Our starting design is a nanobody of 118 residues, modelled against a bacterial target annotated as dihydroorotate dehydrogenase. Every structure and binding outcome here is a computational prediction, and none comes from an assay.

Target: MDAEIRLVYVTTPDPDIARAIARDVVAGGLAACANILPGMESLYRWLGKLAQAAETVLILKCRAAGFAALAARVKALHPYDVPCIIALPVSDGTPDYLNWLVRESAGVAMPVDEETM

Starting design: EVQLVESGGGLVQPGRSLTLSCAASGFSIRYYAVGWYRQAPGKQRELVAAINVGTTVYADSVKGRFTISRDNAKNSIYLQMNSLRPEDTALYYCAAARGPYSTDFKYWGQGTQVTVSS

Backbone model:
Amino acid sequence: MDAEIRLVYVTTPDPDIARAIARDVVAGGLAACANILPGMESLYRWLGKLAQAAETVLILKCRAAGFAALAARVKALHPYDVPCIIALPVSDGTPDYLNWLVRESAGVAMPVDEETM
Amino acid sequence: EVQLVESGGGLVQPGRSLTLSCAASGFSIRYYAVGWYRQAPGKQRELVAAINVGTTVYADSVKGRFTISRDNAKNSIYLQMNSLRPEDTALYYCAAARGPYSTDFKYWGQGTQVTVSS
């Protein structure tokens, strides 16, 4: 199975962090797009207790070959020591959309014009 | 730079109360798990209380007597200590771990002494 595309699941403490990461990795061409889903609740074990936190889901889509670079950049921008950054293979999709994902996650940064930003 | 500075320690009589404060600078505590540890002479440092986003943990020896709290706007952590006992005598440290999932408390203050003696 040649899983060329990854759906990357990231959790962040809030939507502002998710937006900052998303802008960086999409503009840098590491991810083709980002989806930001606020209002998620995490449950986990912490110091012998069942803990919970309100968090945000950040979904990124990238080439399989680009995952390591994307993950490293997400980790560098993430406020946690051990952030949730995991990938799922995309088993199928509409061909035009998958082709677009491959093109837009080639690692080619967007031109930046500071006067128009 | 990351700093944690404790205050509020002192000499108190058994049965009395004391509030410890910890001022954090160089980072926002809102993304951190934070807590209080103590170390009595000749003993290992032990967790007293910890808090992350919405969950608190207490050592069995302080449950019902101590309360941890945080104020994200003031970037500060507090420990309210009620019904103090001589065995609570220790150097109290404020500590922080990066992220609510972390139990790796890497950032430490210098400590504030609490002495409970008649």
């Amino acid at each position: 199975m040649d899983a060329e595309i990854r759906l990357v699941y990231v959790t962040t403490p809030d939507p502002d962090i998710a937006r900052a990461i998303a802008r960086d990795v999409v503009a840098g061409g590491l991810a083709a797009c980002a989806n930001i889903l606020p209002g998620m609740e995490s449950l986990y074990r912490w110091l012998g207790k069942l803990a919970q936190a309100a968090e945000t889901v950040l979904i990124l889509k990238c080439r399989a070959a680009g995952f390591a670079a994307l993950a490293a950049r997400v980790k560098a921008l993430h406020p946690y020591d051990v952030p949730c950054i995991i990938a799922l293979p995309v088993s199928d999709g509409t061909p035009d959309y998958l082709n677009w994902l491959v093109r837009e996650s080639a690692g080619v940064a967007m031109p930046v014009d500071e006067e128009t930003m | 730079e990351v700093q944690l500075v404790e205050s509020g320690g002192g000499l108190v009589q058994p049965g009395r109360s004391l509030t410890l404060s910890c001022a954090a600078s160089g980072f926002s505590i809102r993304y951190y798990a934070v807590g209080w540890y103590r170390q009595a002479p000749g003993k290992q440092r032990e967790l007293v209380a910890a808090i992350n986003v919405g969950t608190t943990v207490y050592a069995d020896s302080v449950k019902g007597r101590f309360t941890i709290s945080r104020d994200n706007a003031k970037n500060s952590i507090y420990l309210q200590m009620n019904s103090l006992r001589p065995e609570d005598t220790a150097l109290y440290y404020c500590a922080a771990a990066r992220g609510p999932y972390s139990t790796d408390f890497k950032y430490w203050g210098q400590g504030t002494q609490v002495t409970v003696s008649s």

Numbering is sequential along each chain, without an antibody scheme. In the binder's CDR1, Arg30 forms a salt bridge with target Asp14, and Tyr31 lies against target Pro13, Ile17 and Pro79. CDR2 gathers around a target strand residue, Trp46, while CDR3 reaches target Tyr44, Leu47, Glu55 and the loop from His78 to Asp81. Each step makes one substitution in the template, meaning the best binder so far.

Problem: What happens when R98I puts a branched hydrocarbon in place of a CDR3 arginine?

Solution: Computed binding stays about level, and the template is unchanged. Arg98 hydrogen-bonds to the backbone of target His78, Pro79 and Asp81, whereas Ile98 only touches target Val82. Binder Tyr31 loses its bond to target Asp14, but binder Tyr32 gains one to target Asp81, so the rearrangement may offset the losses.

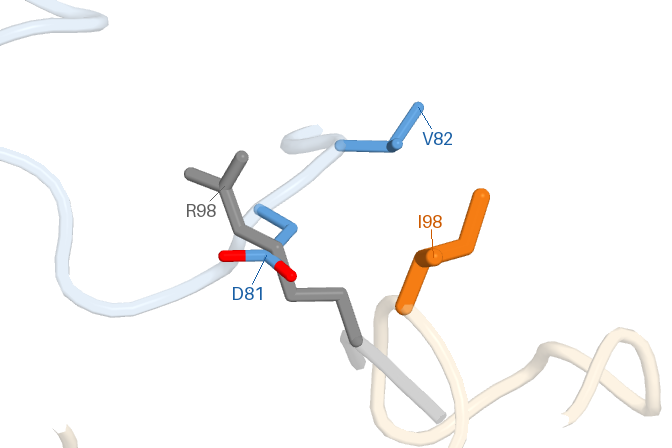
R98I, with the old binder laid onto the new pose, shows the old side chain in gray, the new in orange, and target Asp81 and Val82 in blue. In every panel, a dashed line is a polar contact in that particular model; only those that persist from model to model count as bonds in the text.

Problem: And if R98A trims the same side chain to a methyl group?

Solution: The variant ties with the template in silico, so Arg98 stays. Ala98 gives up the bonds to target His78 and Pro79 but keeps the backbone-to-backbone bond with target Asp81. In this template, the long side chain appears dispensable.

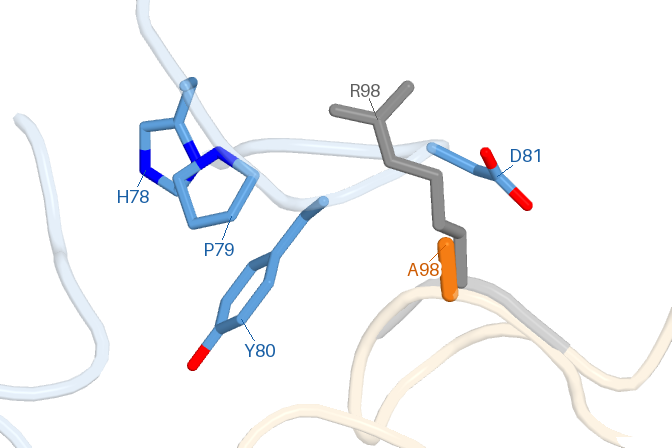
R98A is shown beside target His78, Pro79, Tyr80 and Asp81.

Problem: S102V makes a small polar CDR3 residue hydrophobic. How does the design respond?

Solution: By the score it hardly moves, and serine is retained. Both residues bond to target Trp46 through their backbone, which needs no particular side chain. Val102 adds contact with target Val82, but with small gains and losses elsewhere there is no net benefit.

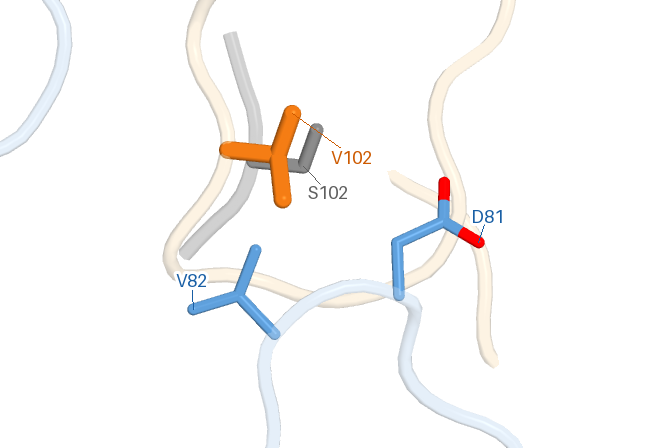
S102V is shown with target Asp81 and Val82.

Problem: What does a longer side chain do in CDR1, with A33M?

Solution: It makes no clear difference to computed binding and is set aside. Met33 rests against target Trp46 just as Ala33 does, and its extra length finds no new partner.

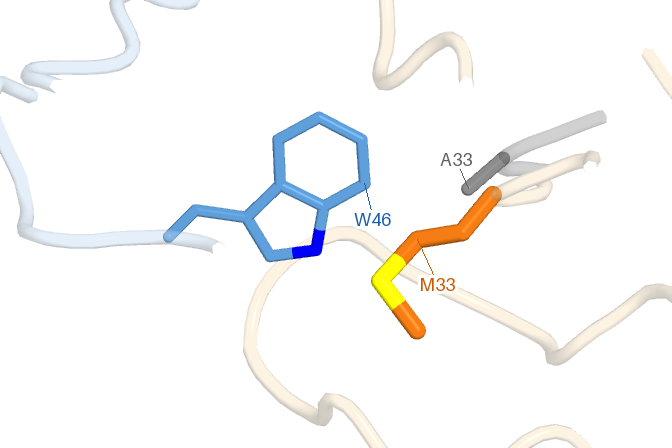
A33M appears next to target Trp46.

Problem: Y101R exchanges an aromatic ring in CDR3 for a positive charge. Which way does the prediction go?

Solution: Computed binding goes up, and Arg101 enters the template. Tyr101 hydrogen-bonds to target Ser42 and Glu55 and leans on target Tyr44 and Tyr80. Arginine lets go of Ser42 and Tyr80, stays against Tyr44 and forms a salt bridge with Glu55. Pairing with that carboxylate is probably worth more than the contacts surrendered.

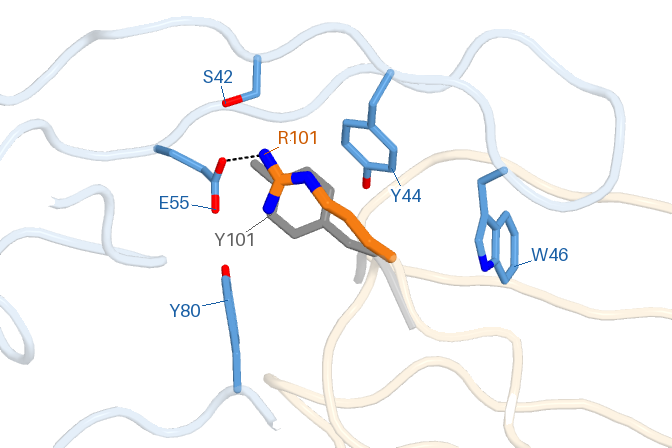
Y101R is shown among target Ser42, Tyr44, Trp46, Glu55 and Tyr80.

Problem: Next door, P100D replaces a rigid proline with an acid. What follows?

Solution: The two are about equal by the score, so proline remains. Pro100 has a backbone hydrogen bond to target Trp46, while Asp100 bonds to target Tyr44 instead. Both touch target Tyr80, and the trade looks even.

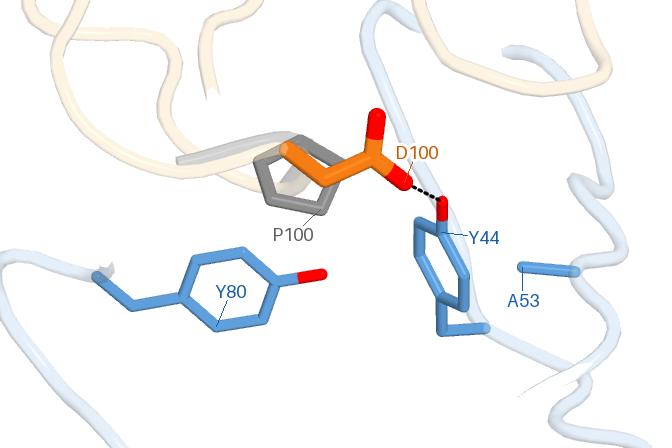
P100D is shown with target Tyr44, Ala53 and Tyr80.

Problem: How does Y31M, a flexible chain in place of a CDR1 ring, compare?

Solution: It underperforms by a wide margin in silico, and Tyr31 stays. Methionine still meets target Ile17 and Pro79 but loses target Pro13 and the hydrogen bond to target Asp14. This site seems to suit a broad ring tipped with a hydroxyl. A new salt bridge from binder Arg98 to target Asp81 does not cover the loss.

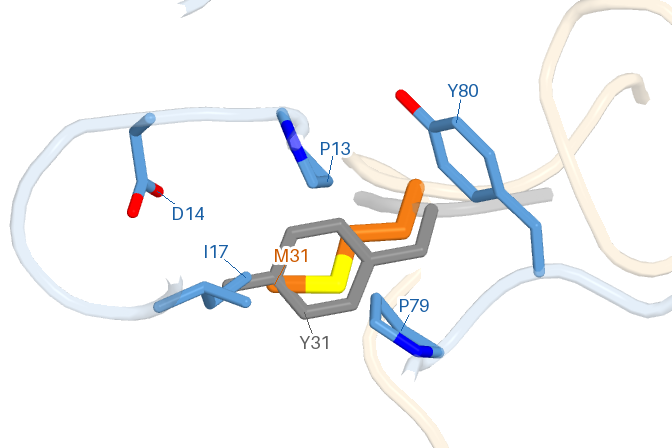
Y31M is shown among target Pro13, Asp14, Ile17, Pro79 and Tyr80.

Problem: What about a branched hydrophobic residue in CDR3, through P100I?

Solution: The variant is superior by the score and becomes the template. Ile100 lacks proline's backbone bond to target Trp46, but keeps contact with target Tyr80 and extends to target Glu55. Filling more of the space between them is the likely benefit.

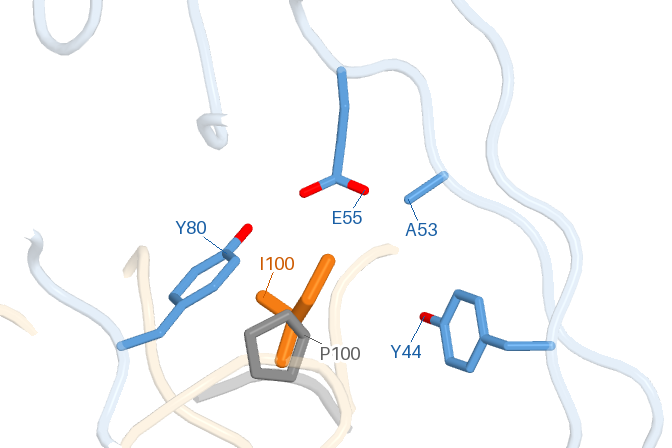
P100I appears with target Tyr44, Ala53, Glu55 and Tyr80.

Problem: R98M keeps a long side chain in CDR3 and removes its charge. What do we expect?

Solution: Computed binding goes down sharply, and the template keeps arginine. Met98 holds on to target Asp81 but loses the bonds to the backbone of target His78 and Pro79, along with contact against Pro79 and Tyr80. Why, then, are isoleucine and alanine tolerated earlier? The template now carries Ile100 and Arg101 and may depend more on Arg98, though the contacts do not settle this.

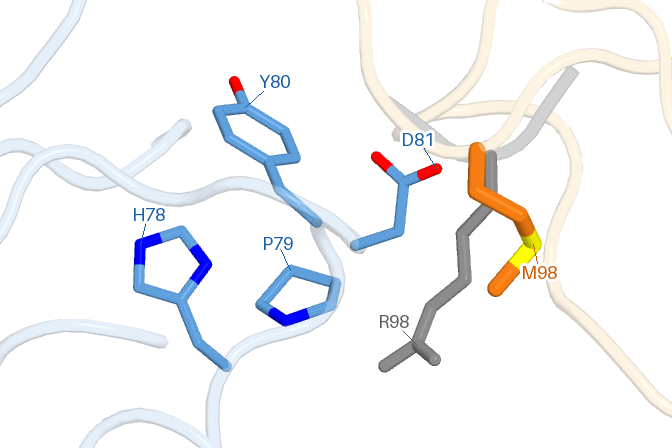
R98M is shown beside target His78, Pro79, Tyr80 and Asp81.

Problem: I100W brings the largest aromatic side chain into CDR3. What is the result?

Solution: It outperforms isoleucine in silico and is carried forward. Trp100 retains target Glu55 and Tyr80 and also reaches target Pro13 and Ala53, while binder Tyr31 gains contact with target Asp14. The wide, flat indole plausibly covers a patch of strand and loop that isoleucine only partly spans.

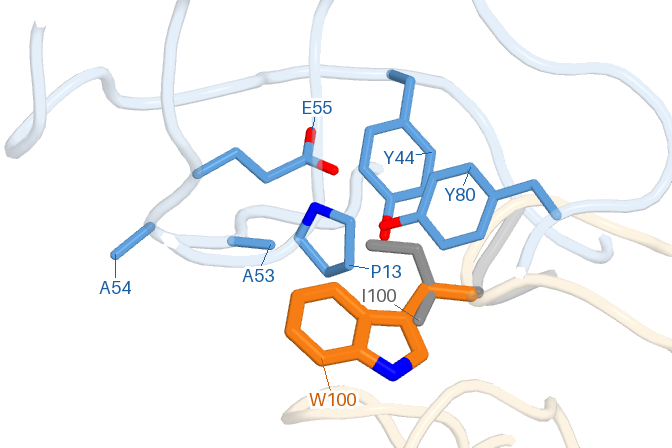
I100W is shown among target Pro13, Tyr44, Ala53, Ala54, Glu55 and Tyr80.

Problem: What does an aromatic ring do in CDR2, with N52Y?

Solution: The design is far inferior by the score and is dropped. Asn52 hydrogen-bonds to target Tyr44 and sits against target Trp46. Tyr52 touches both, but its hydrogen bond goes to target Tyr80, and binder Arg98 no longer nestles against target Pro79 and Tyr80. The larger residue may be disturbing its surroundings.

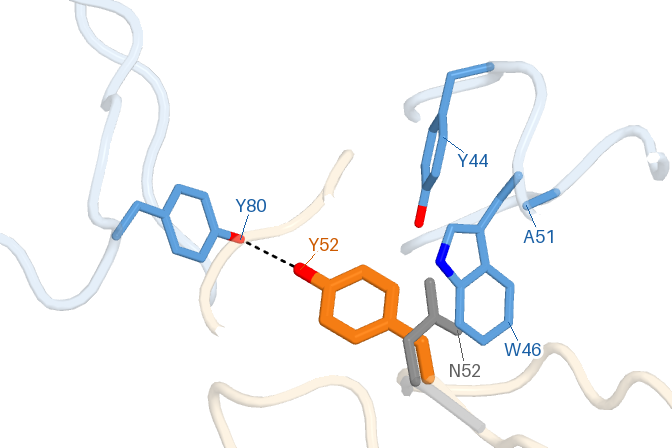
N52Y is shown with target Tyr44, Trp46, Ala51 and Tyr80.

Problem: T103I swaps a hydroxyl in CDR3 for more hydrocarbon. How does it fare?

Solution: Computed binding is essentially unchanged, and threonine stays. Either residue touches target Leu47. Binder Phe105 also picks up contact with that leucine, to no evident advantage.

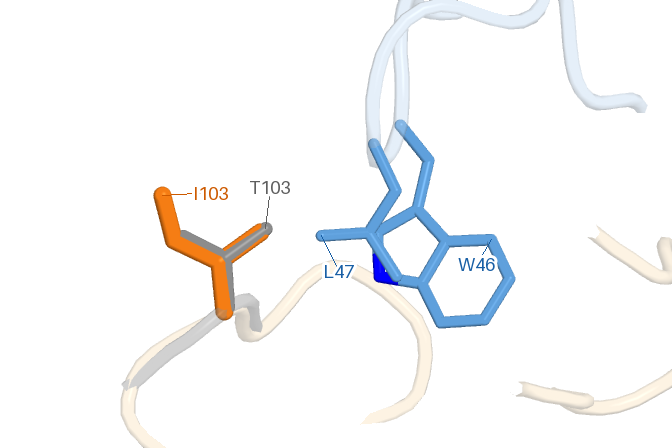
T103I appears beside target Trp46 and Leu47.

Problem: Suppose N52R places a long, charged hydrogen-bond donor in CDR2. What then?

Solution: It underperforms the template in silico and is not kept. Arg52 preserves the bond to target Tyr44 and the contact with target Trp46, yet binder Val53 loses touch with target Ala53, as does binder Val57 with target Leu47. The bond alone is apparently insufficient, and size probably matters too.

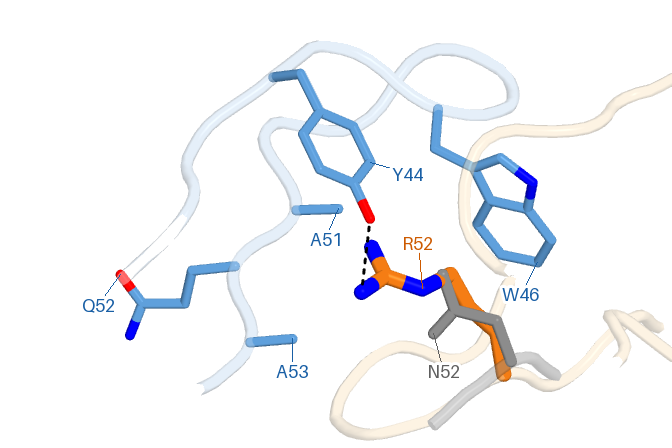
N52R is shown among target Tyr44, Trp46, Ala51, Gln52 and Ala53.

Problem: N52L offers a nonpolar side chain close to asparagine in shape. Where does it rank?

Solution: Computed binding goes down steeply, so Asn52 remains. Leucine lies against target Tyr44 and Trp46, but its side chain cannot hydrogen-bond. Bonds from binder Tyr31 to target Asp14 and from binder Arg98 to target His78 also vanish, suggesting that the small amide helps seat the other loops.

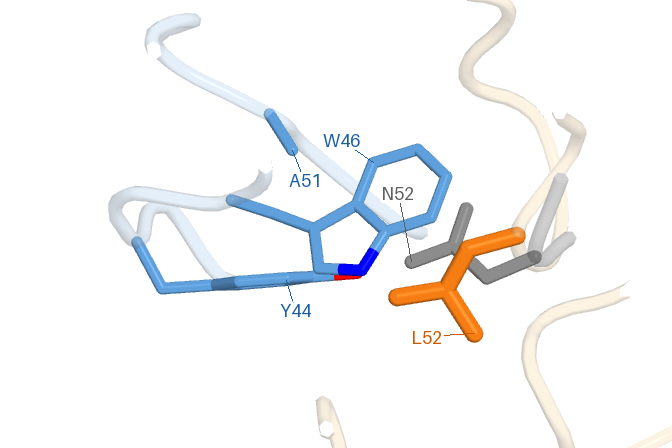
N52L is shown with target Tyr44, Trp46 and Ala51.

Problem: What happens when W100S makes this CDR3 position small and polar?

Solution: Serine is inferior by the score, and tryptophan stays. Ser100 reaches only target Tyr80, giving up target Pro13, Ala53 and Glu55. That fits the idea that coverage counts here.

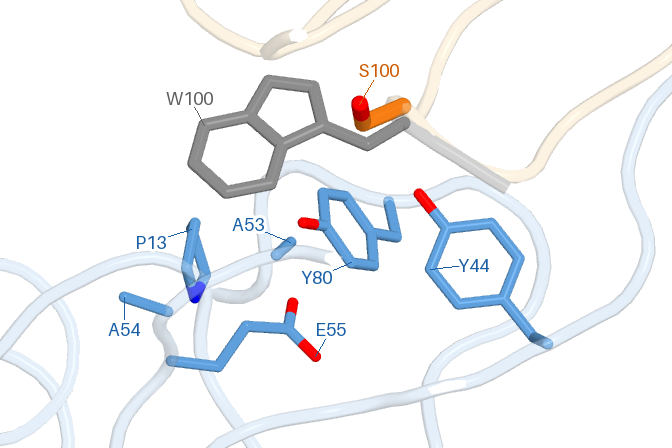
W100S appears with target Pro13, Tyr44, Ala53, Ala54, Glu55 and Tyr80.

Problem: And with W100G, which leaves no side chain?

Solution: The variant underperforms heavily in silico and is discarded. In place of tryptophan's broad contact, Gly100 merely grazes target Tyr44, Trp46 and Tyr80. Binder Arg98 also loses its backbone bond to target Asp81, so glycine may loosen the loop as well as empty the site.

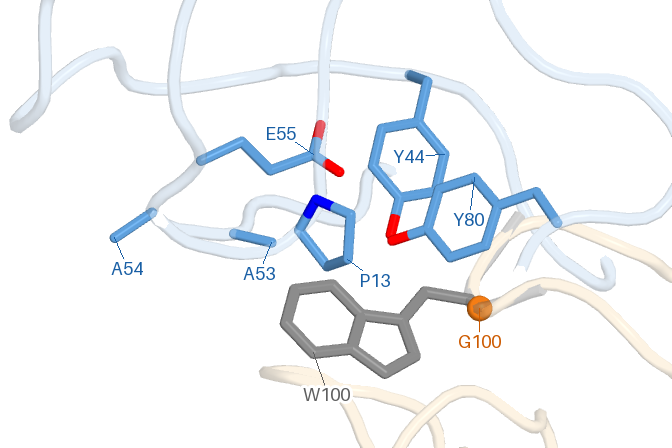
W100G is shown with target Pro13, Tyr44, Ala53, Ala54, Glu55 and Tyr80.

Problem: N52I introduces a side chain that branches close to the CDR2 backbone. What is its effect?

Solution: Computed binding goes down, and the template stands. Ile52 contacts target Tyr44 and Trp46 without asparagine's hydrogen bond. Binder Trp100 gains a backbone bond to that tyrosine, which might explain why the drop is smaller than with leucine.

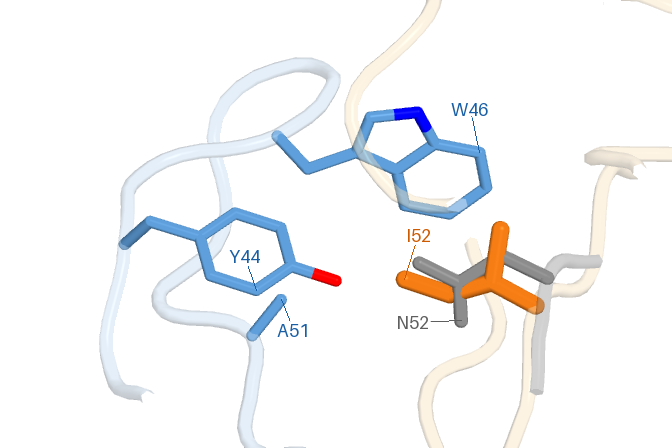
N52I is shown beside target Tyr44, Trp46 and Ala51.

The highest-ranked design in the series carries Y101R and P100W, the latter by way of isoleucine. It far outperforms the start in silico, and its interface is predicted with confidence.

Final design: EVQLVESGGGLVQPGRSLTLSCAASGFSIRYYAVGWYRQAPGKQRELVAAINVGTTVYADSVKGRFTISRDNAKNSIYLQMNSLRPEDTALYYCAAARGWRSTDFKYWGQGTQVTVSS

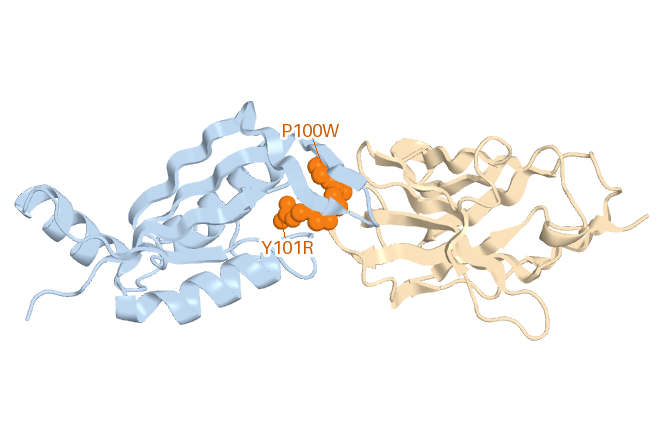
The whole final complex shows the target in pale blue and the binder in pale orange, with binder Trp100 and Arg101 as orange spheres.

What, then, does this target want from a binder? The predictions favor a large aromatic side chain at binder position 100, spanning target Pro13, Ala53, Glu55 and Tyr80, and an arginine at 101 to pair with target Glu55. They favor tyrosine at 31, with its ring against hydrophobic target residues and a hydrogen bond to target Asp14, and a compact, polar asparagine at 52 beside target Tyr44 and Trp46. Arginine is the safest choice at 98, facing the backbone of target His78 and Pro79, although its value seems to depend on the rest of CDR3.

The hydrophobic substitutions tried at binder positions 33, 102 and 103 bring no predicted gain. The changes to avoid, by these predictions, are shrinking position 100, putting methionine at 31 or 98, and making position 52 bulky or nonpolar.